Student: The target is the antirestriction protein ArdA from Staphylococcus: MKNLTIKENQPAIYITNLGKYTEGKHVGQWLNVPATQDQFNQALKNIGVDGVQYEEYFLTDWENIGGISQYSNIERVNDMAKIQIAINEKLYNFFGADQEITYFNDDKYKVMEILNDYAKEQADELTTDEIIENIESMRIFAQDQYNTCLLYTS

The starting minibinder is: MSEVPLSREILKKFLKLLERVLDENPDVEDEEVIIEIGNYRFTVILKDGEFEILSVEELSEEEEEEEQ

Backbone model:
């Protein structure tokens, strides 16, 4: 493991032991994604998913990631995490480092929503690399849609 | 020399992310991890489920533009 850099907007999932959950116990942990296989296996071990007594997990929460659900596998999660990181980089480069995502930075939030919707819609048709290659074009499209909306509301 | 001034919110976010990293990597012997929050970069070394903060740097706009 080398050169691990974690950013404030790092995608993350909360992995929950499904078997223990059905027993009325809440056992889980957060996992930064994309995760290596070793990191994923460690998270499963930590929450008691051992492949023998408890074989199943599911996701009960997530942060800074779109296009996943409670039963998404780690491969789908990692793909959507890579897409979200690429989106975040384009938004950072376009809106600048000095701007925070707040109620007052509505533009960045709306462009992010459009990009997340694009990625979710394309996930069954395009590879992760193809979606990432298109992010800048989609950012331009999303910004143009947003600008058109402003013209109608002024 | 005084320490870099850090808000309570930045420290909370740092500790949250650090806890996840420690949980994910319990057996590393000597690995550096960079955690970036706002304009601050924390360089942390992990060893045997423990950590030590090596440095805290305040990033400038010029340093952010040098991203590769």

Tutor: Every structure and outcome here comes from computational prediction, judged at the binding interface, and none is measured.

Student: The first round is Q68Y. The binder's last residue, Gln68, has no lasting contact with the target. Is the variant a predicted upgrade or downgrade?

Tutor: Neither; it is a sideways move. Tyr68 finds no steady partner either, so the starting sequence remains the working design.

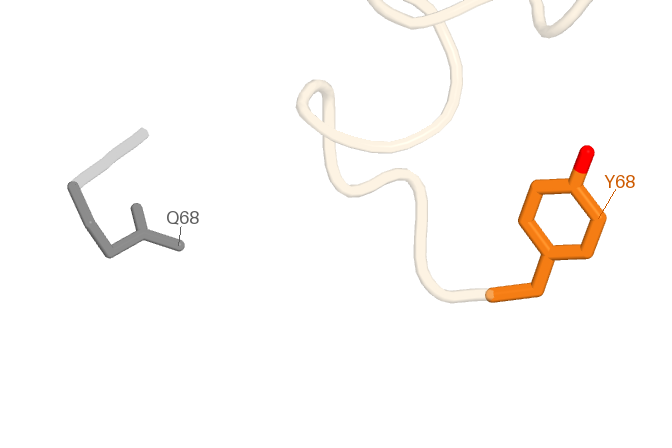
Q68Y, with the old side chain gray and the new one orange; target residues, blue in close-ups, are too distant to appear. Each close-up shows one of several predicted models, with close polar atoms joined by dashes; the description keeps to bonds found in a majority of the models.

Student: Next door, binder Glu67 is also unengaged. Is the E67D variant expected to hold on as well as before?

Tutor: Yes, just as well. Asp67 keeps the charge and likewise stays free of the target. The change is not kept.

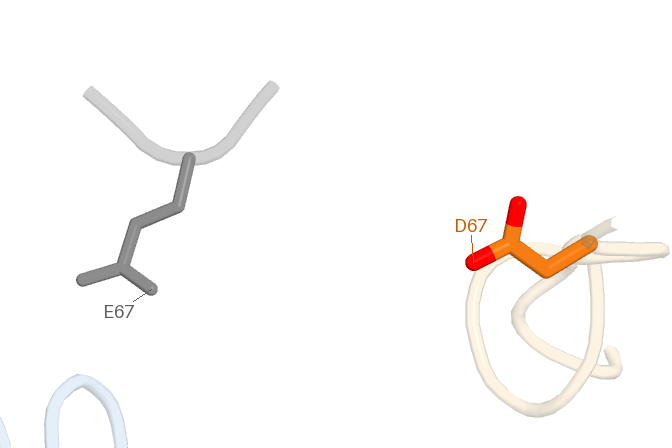
E67D, with no target residue near enough to draw.

Student: Glu24, in the binder's first helix, rests against target Leu31 and Asn32 and hydrogen-bonds to the Asn32 backbone. How does E24N compare with the working design?

Tutor: It probably outperforms it, and is carried forward. Asn24 keeps the Leu31 contact and hydrogen-bonds to the target backbone at both Trp30 and Asn32, though binder Arg20 stops touching Asn32. The shorter amide can donate as well as accept hydrogen bonds, which likely suits this stretch of backbone.

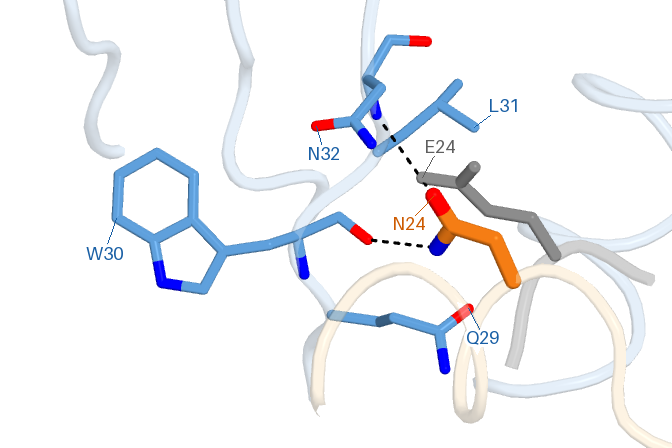
E24N with target Gln29, Trp30, Leu31 and Asn32.

Student: Binder Gln68 still has no partner. What does Q68Y now do to the predicted strength of the complex?

Tutor: Nothing notable. The tyrosine again settles on no part of the target, so Gln68 stays.

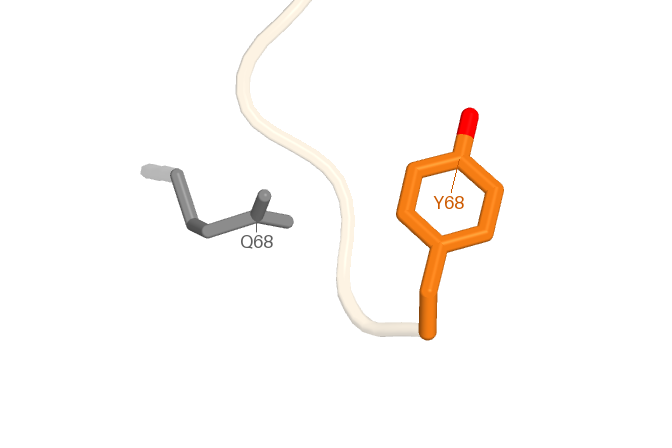
Q68Y, with no target residue within drawing distance.

Student: Glu64, in the binder's second helix, makes no stable target contact. Does E64L strengthen predicted binding?

Tutor: No, it stays about the same. Leu64 only grazes target Tyr92, apparently too lightly to matter, and is not adopted.

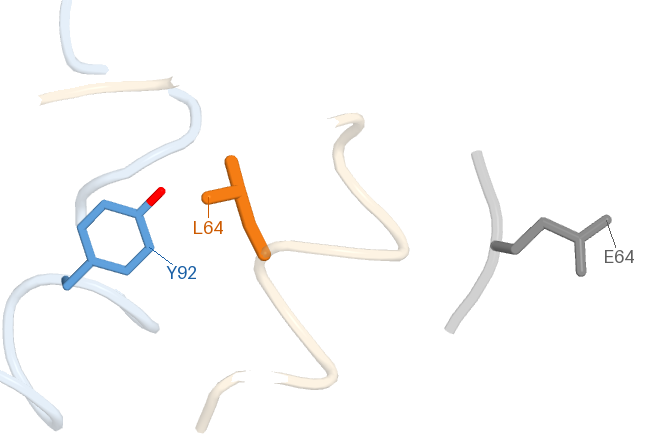
E64L beside target Tyr92.

Student: Leu17, in the binder's first helix, lies against target Ile6. Is L17D an upgrade or a downgrade for modelled binding?

Tutor: A large downgrade, so Leu17 stays. The variant cannot be placed reliably on the target, leaving its contacts unknown. A charged group probably fares badly against the hydrophobic Ile6.

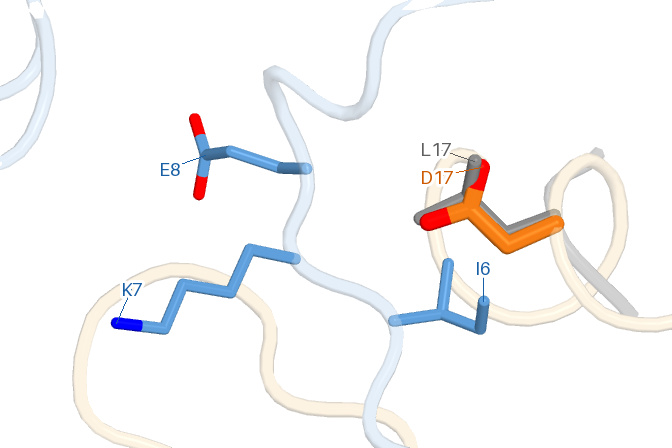
L17D laid onto the earlier pose, with target Ile6, Lys7 and Glu8.

Student: Glu32, on the binder's first strand, brushes target Asn3 and Leu4. Is the E32Q variant predicted to hold on as well?

Tutor: Yes, equally well. Gln32 brushes the same residues, and binder Asp23 comes to rest against target Gln29. The charge seems unimportant here, and the working design keeps Glu32.

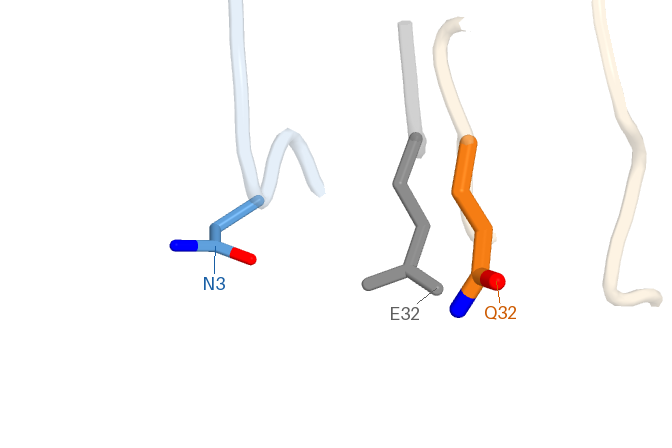
E32Q near target Asn3.

Student: Asn25, in the loop after the binder's first helix, has no regular target partner. What does N25Y do to the strength of the complex?

Tutor: It is predicted to strengthen it greatly, and joins Asn24 in the working design. Tyr25 nestles against target Leu4, Ile6 and Gln39, while the pose shifts and binder Leu17 leaves Ile6. The large ring probably covers a hydrophobic patch that the small, polar asparagine leaves unused.

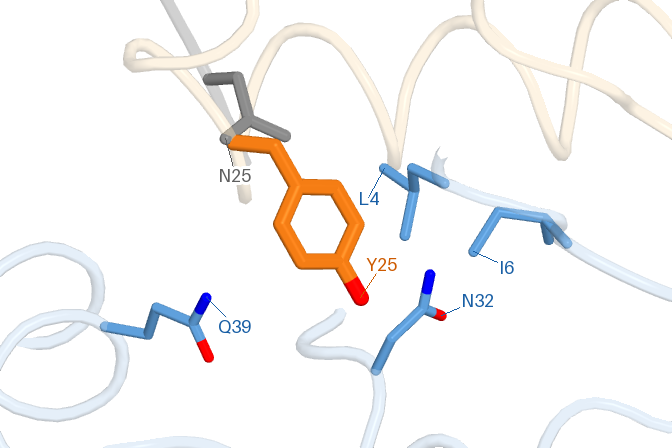
N25Y with target Leu4, Ile6, Asn32 and Gln39.

Student: Arg20, in the binder's first helix, leans on target Trp30 and forms a salt bridge with target Glu63. How does R20Y measure up to the working design?

Tutor: It probably underperforms by a wide margin, and is dropped. No trustworthy pose emerges. Arginine offers both a flat surface for tryptophan and a positive charge for glutamate, and tyrosine presumably cannot fill both roles.

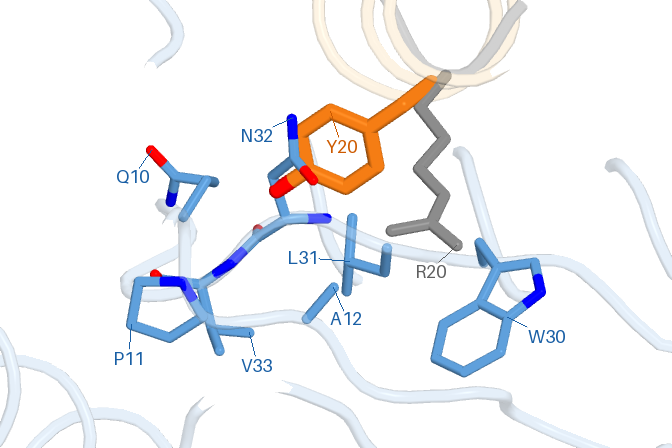
R20Y laid onto the earlier pose, with target residues including Ala12, Trp30, Leu31 and Asn32.

Student: Back to binder Glu64, still without a steady contact. Does E64I strengthen binding?

Tutor: No, predicted binding gets weaker, so Glu64 stays. Ile64 skims target Tyr92 just as leucine does, so the contacts don't explain the difference. Isoleucine branches close to the backbone and may suit the helix less well.

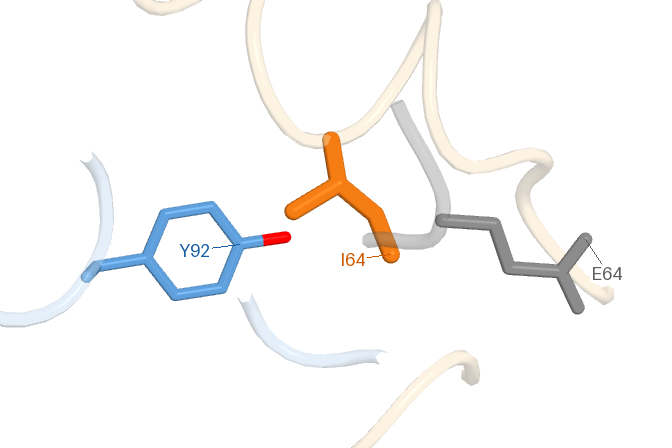
E64I beside target Tyr92.

Student: Glu36, on the binder's first strand, makes backbone-to-backbone hydrogen bonds with target Ile6 and Glu8. Is E36Y a predicted upgrade or downgrade?

Tutor: A large downgrade, and it is not kept. Tyr36 retains those bonds and lies against target Thr5 and Lys7. Binder Lys13 gains a salt bridge to target Glu100, binder Leu17 regains target Ile6, and binder Tyr25 loses Ile6 while gaining a hydrogen bond to target Gln39. Disturbing Tyr25 may be costly, but the contacts don't readily explain so large a drop.

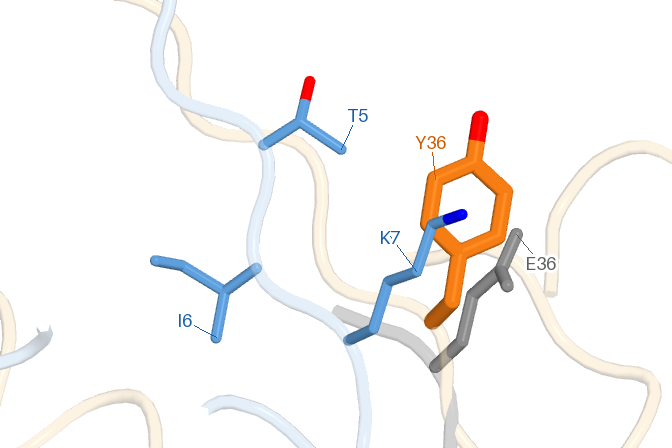
E36Y with target Thr5, Ile6 and Lys7.

Student: E36P replaces that same backbone-paired glutamate. Does this variant hold on as well as the working design?

Tutor: No, it is predicted to hold on far less well, so Glu36 stays. Pro36 touches target Thr5, but the backbone bonds to Ile6 and Glu8 vanish, and binder Tyr25 comes off target Gln39. Proline lacks a backbone amide hydrogen and fits strands poorly, which likely breaks the pairing here.

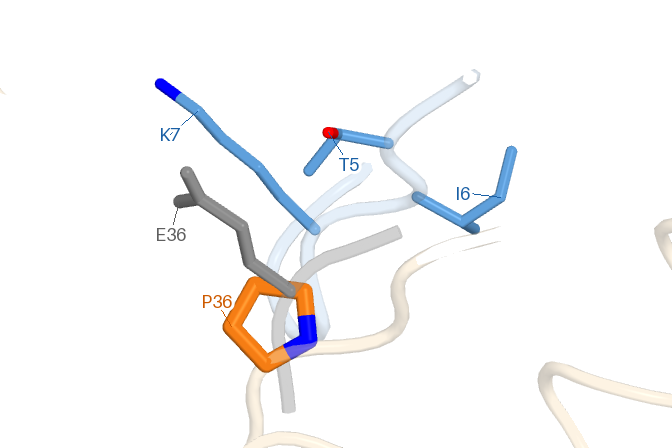
E36P with target Thr5, Ile6 and Lys7.

Student: Glu65, in the binder's tail, has no persistent target contact. How does E65A compare with the working design?

Tutor: It probably matches it, and is left out. The Ala65 backbone hydrogen-bonds to target Tyr92, but such a bond from a presumably mobile tail may be worth little.

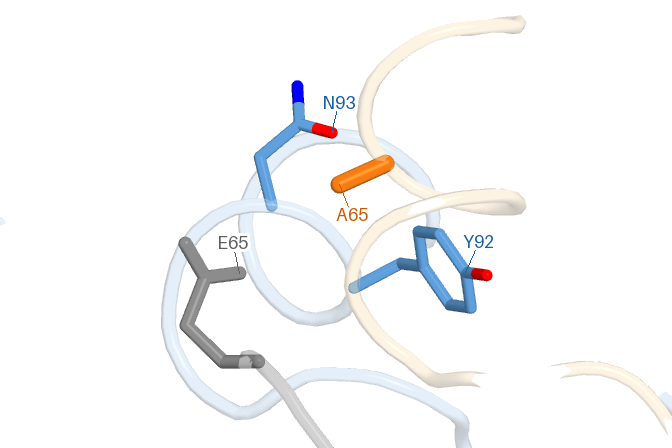
E65A with target Tyr92 and Asn93.

Student: Binder Glu66, also in the tail, is similarly unattached. What does E66M do to the computed strength of the complex?

Tutor: Nothing of note. Met66 finds no lasting contact either, and the working design is unchanged.

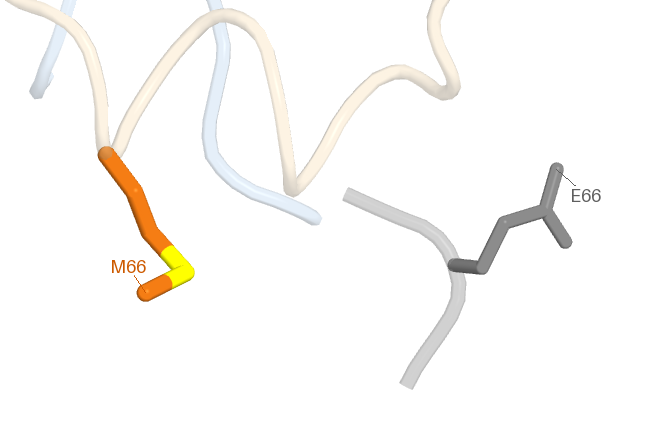
E66M, with no target residue close enough to show.

Student: Lys13, in the binder's first helix, lies along target Glu8 and forms a salt bridge with it. Does K13R strengthen binding?

Tutor: No, predicted binding gets much weaker, so Lys13 stays. Arg13 keeps the bridge but not the packing, and the pose moves. Binder Lys16 loses its bridge to target Glu63, and target Trp30 loses its contact with binder Arg20 and its hydrogen bond with binder Asn24. In exchange, binder Leu17 and Asn24 rest on target Ile6 and Trp30 respectively, and binder Tyr25 hydrogen-bonds to target Asn32. Despite its matching charge, the bulkier arginine probably nudges the helix away from better contacts.

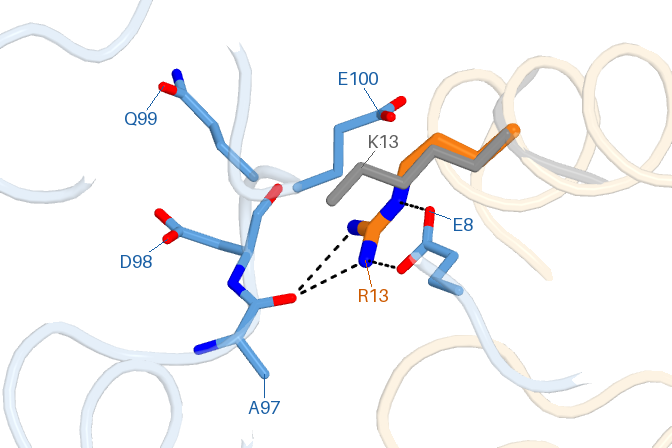
K13R with target Glu8 and Ala97 through Glu100.

Student: Binder Glu32 still makes only glancing contact with target Asn3 and Leu4. Is E32S a predicted upgrade or downgrade?

Tutor: A downgrade, and it is set aside. Ser32 grazes only Leu4, and the pose shifts. Binder Leu17 replaces Tyr25 on target Ile6, Tyr25 hydrogen-bonds to target Gln39, and the backbone of binder Asp23 bonds to target Gln29. Since glutamine is tolerated here, albeit before N25Y, length may matter more than charge.

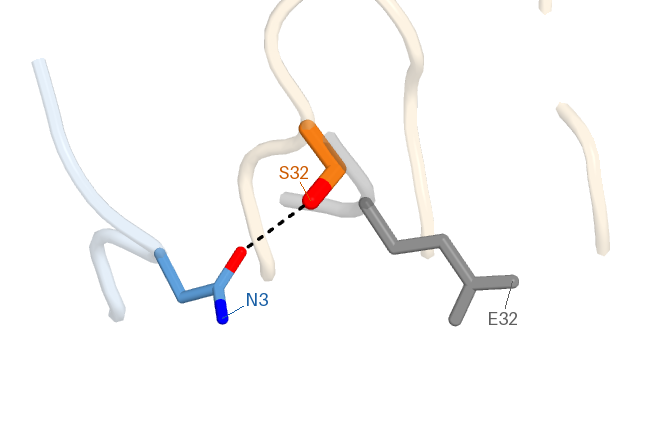
E32S near target Asn3.

Student: Which design comes out best overall?

Tutor: E24N/N25Y, which has a confidently modelled interface and is predicted to bind far better than the start: MSEVPLSREILKKFLKLLERVLDNYPDVEDEEVIIEIGNYRFTVILKDGEFEILSVEELSEEEEEEEQ

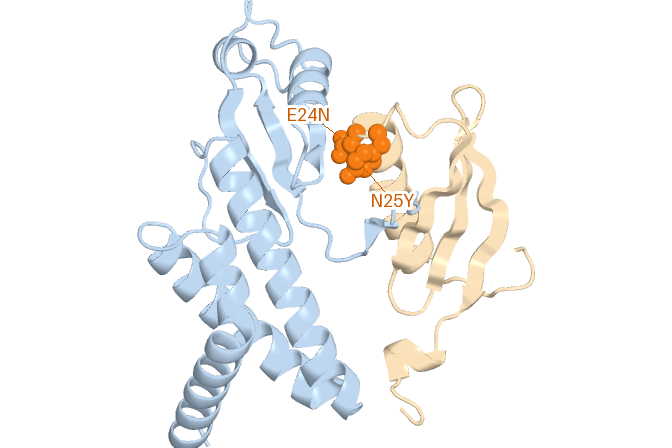
The final complex, with the target pale blue, the binder pale orange and the E24N/N25Y side chains as orange spheres.

Student: So what does this target want from a binder?

Tutor: The predictions favor a strand paired with the target's Leu4 to Glu8 segment. Binder Ile34, Glu36 and the nearby Gly38 supply backbone hydrogen bonds, while the hydrophobic Val33 and Ile34 meet target Leu4 and Thr5.

On the binder's first helix, they favor positive side chains of suitable shape: Lys13 for target Glu8, and Lys16 and Arg20 for target Glu63, with Arg20 also against Trp30. Short polar groups follow, with binder Asp23 at target Gln29 and binder Asn24 at the backbone of target Trp30 and Asn32. The largest predicted gain comes from an aromatic ring, binder Tyr25, over target Leu4, Ile6 and Gln39.

In the binder, they disfavor aspartate at 17, tyrosine at 20, serine at 32, proline or tyrosine at 36, and even the conservative arginine at 13. The changes tried at positions 64 to 68 offer no predicted gain, and isoleucine at 64 is best avoided.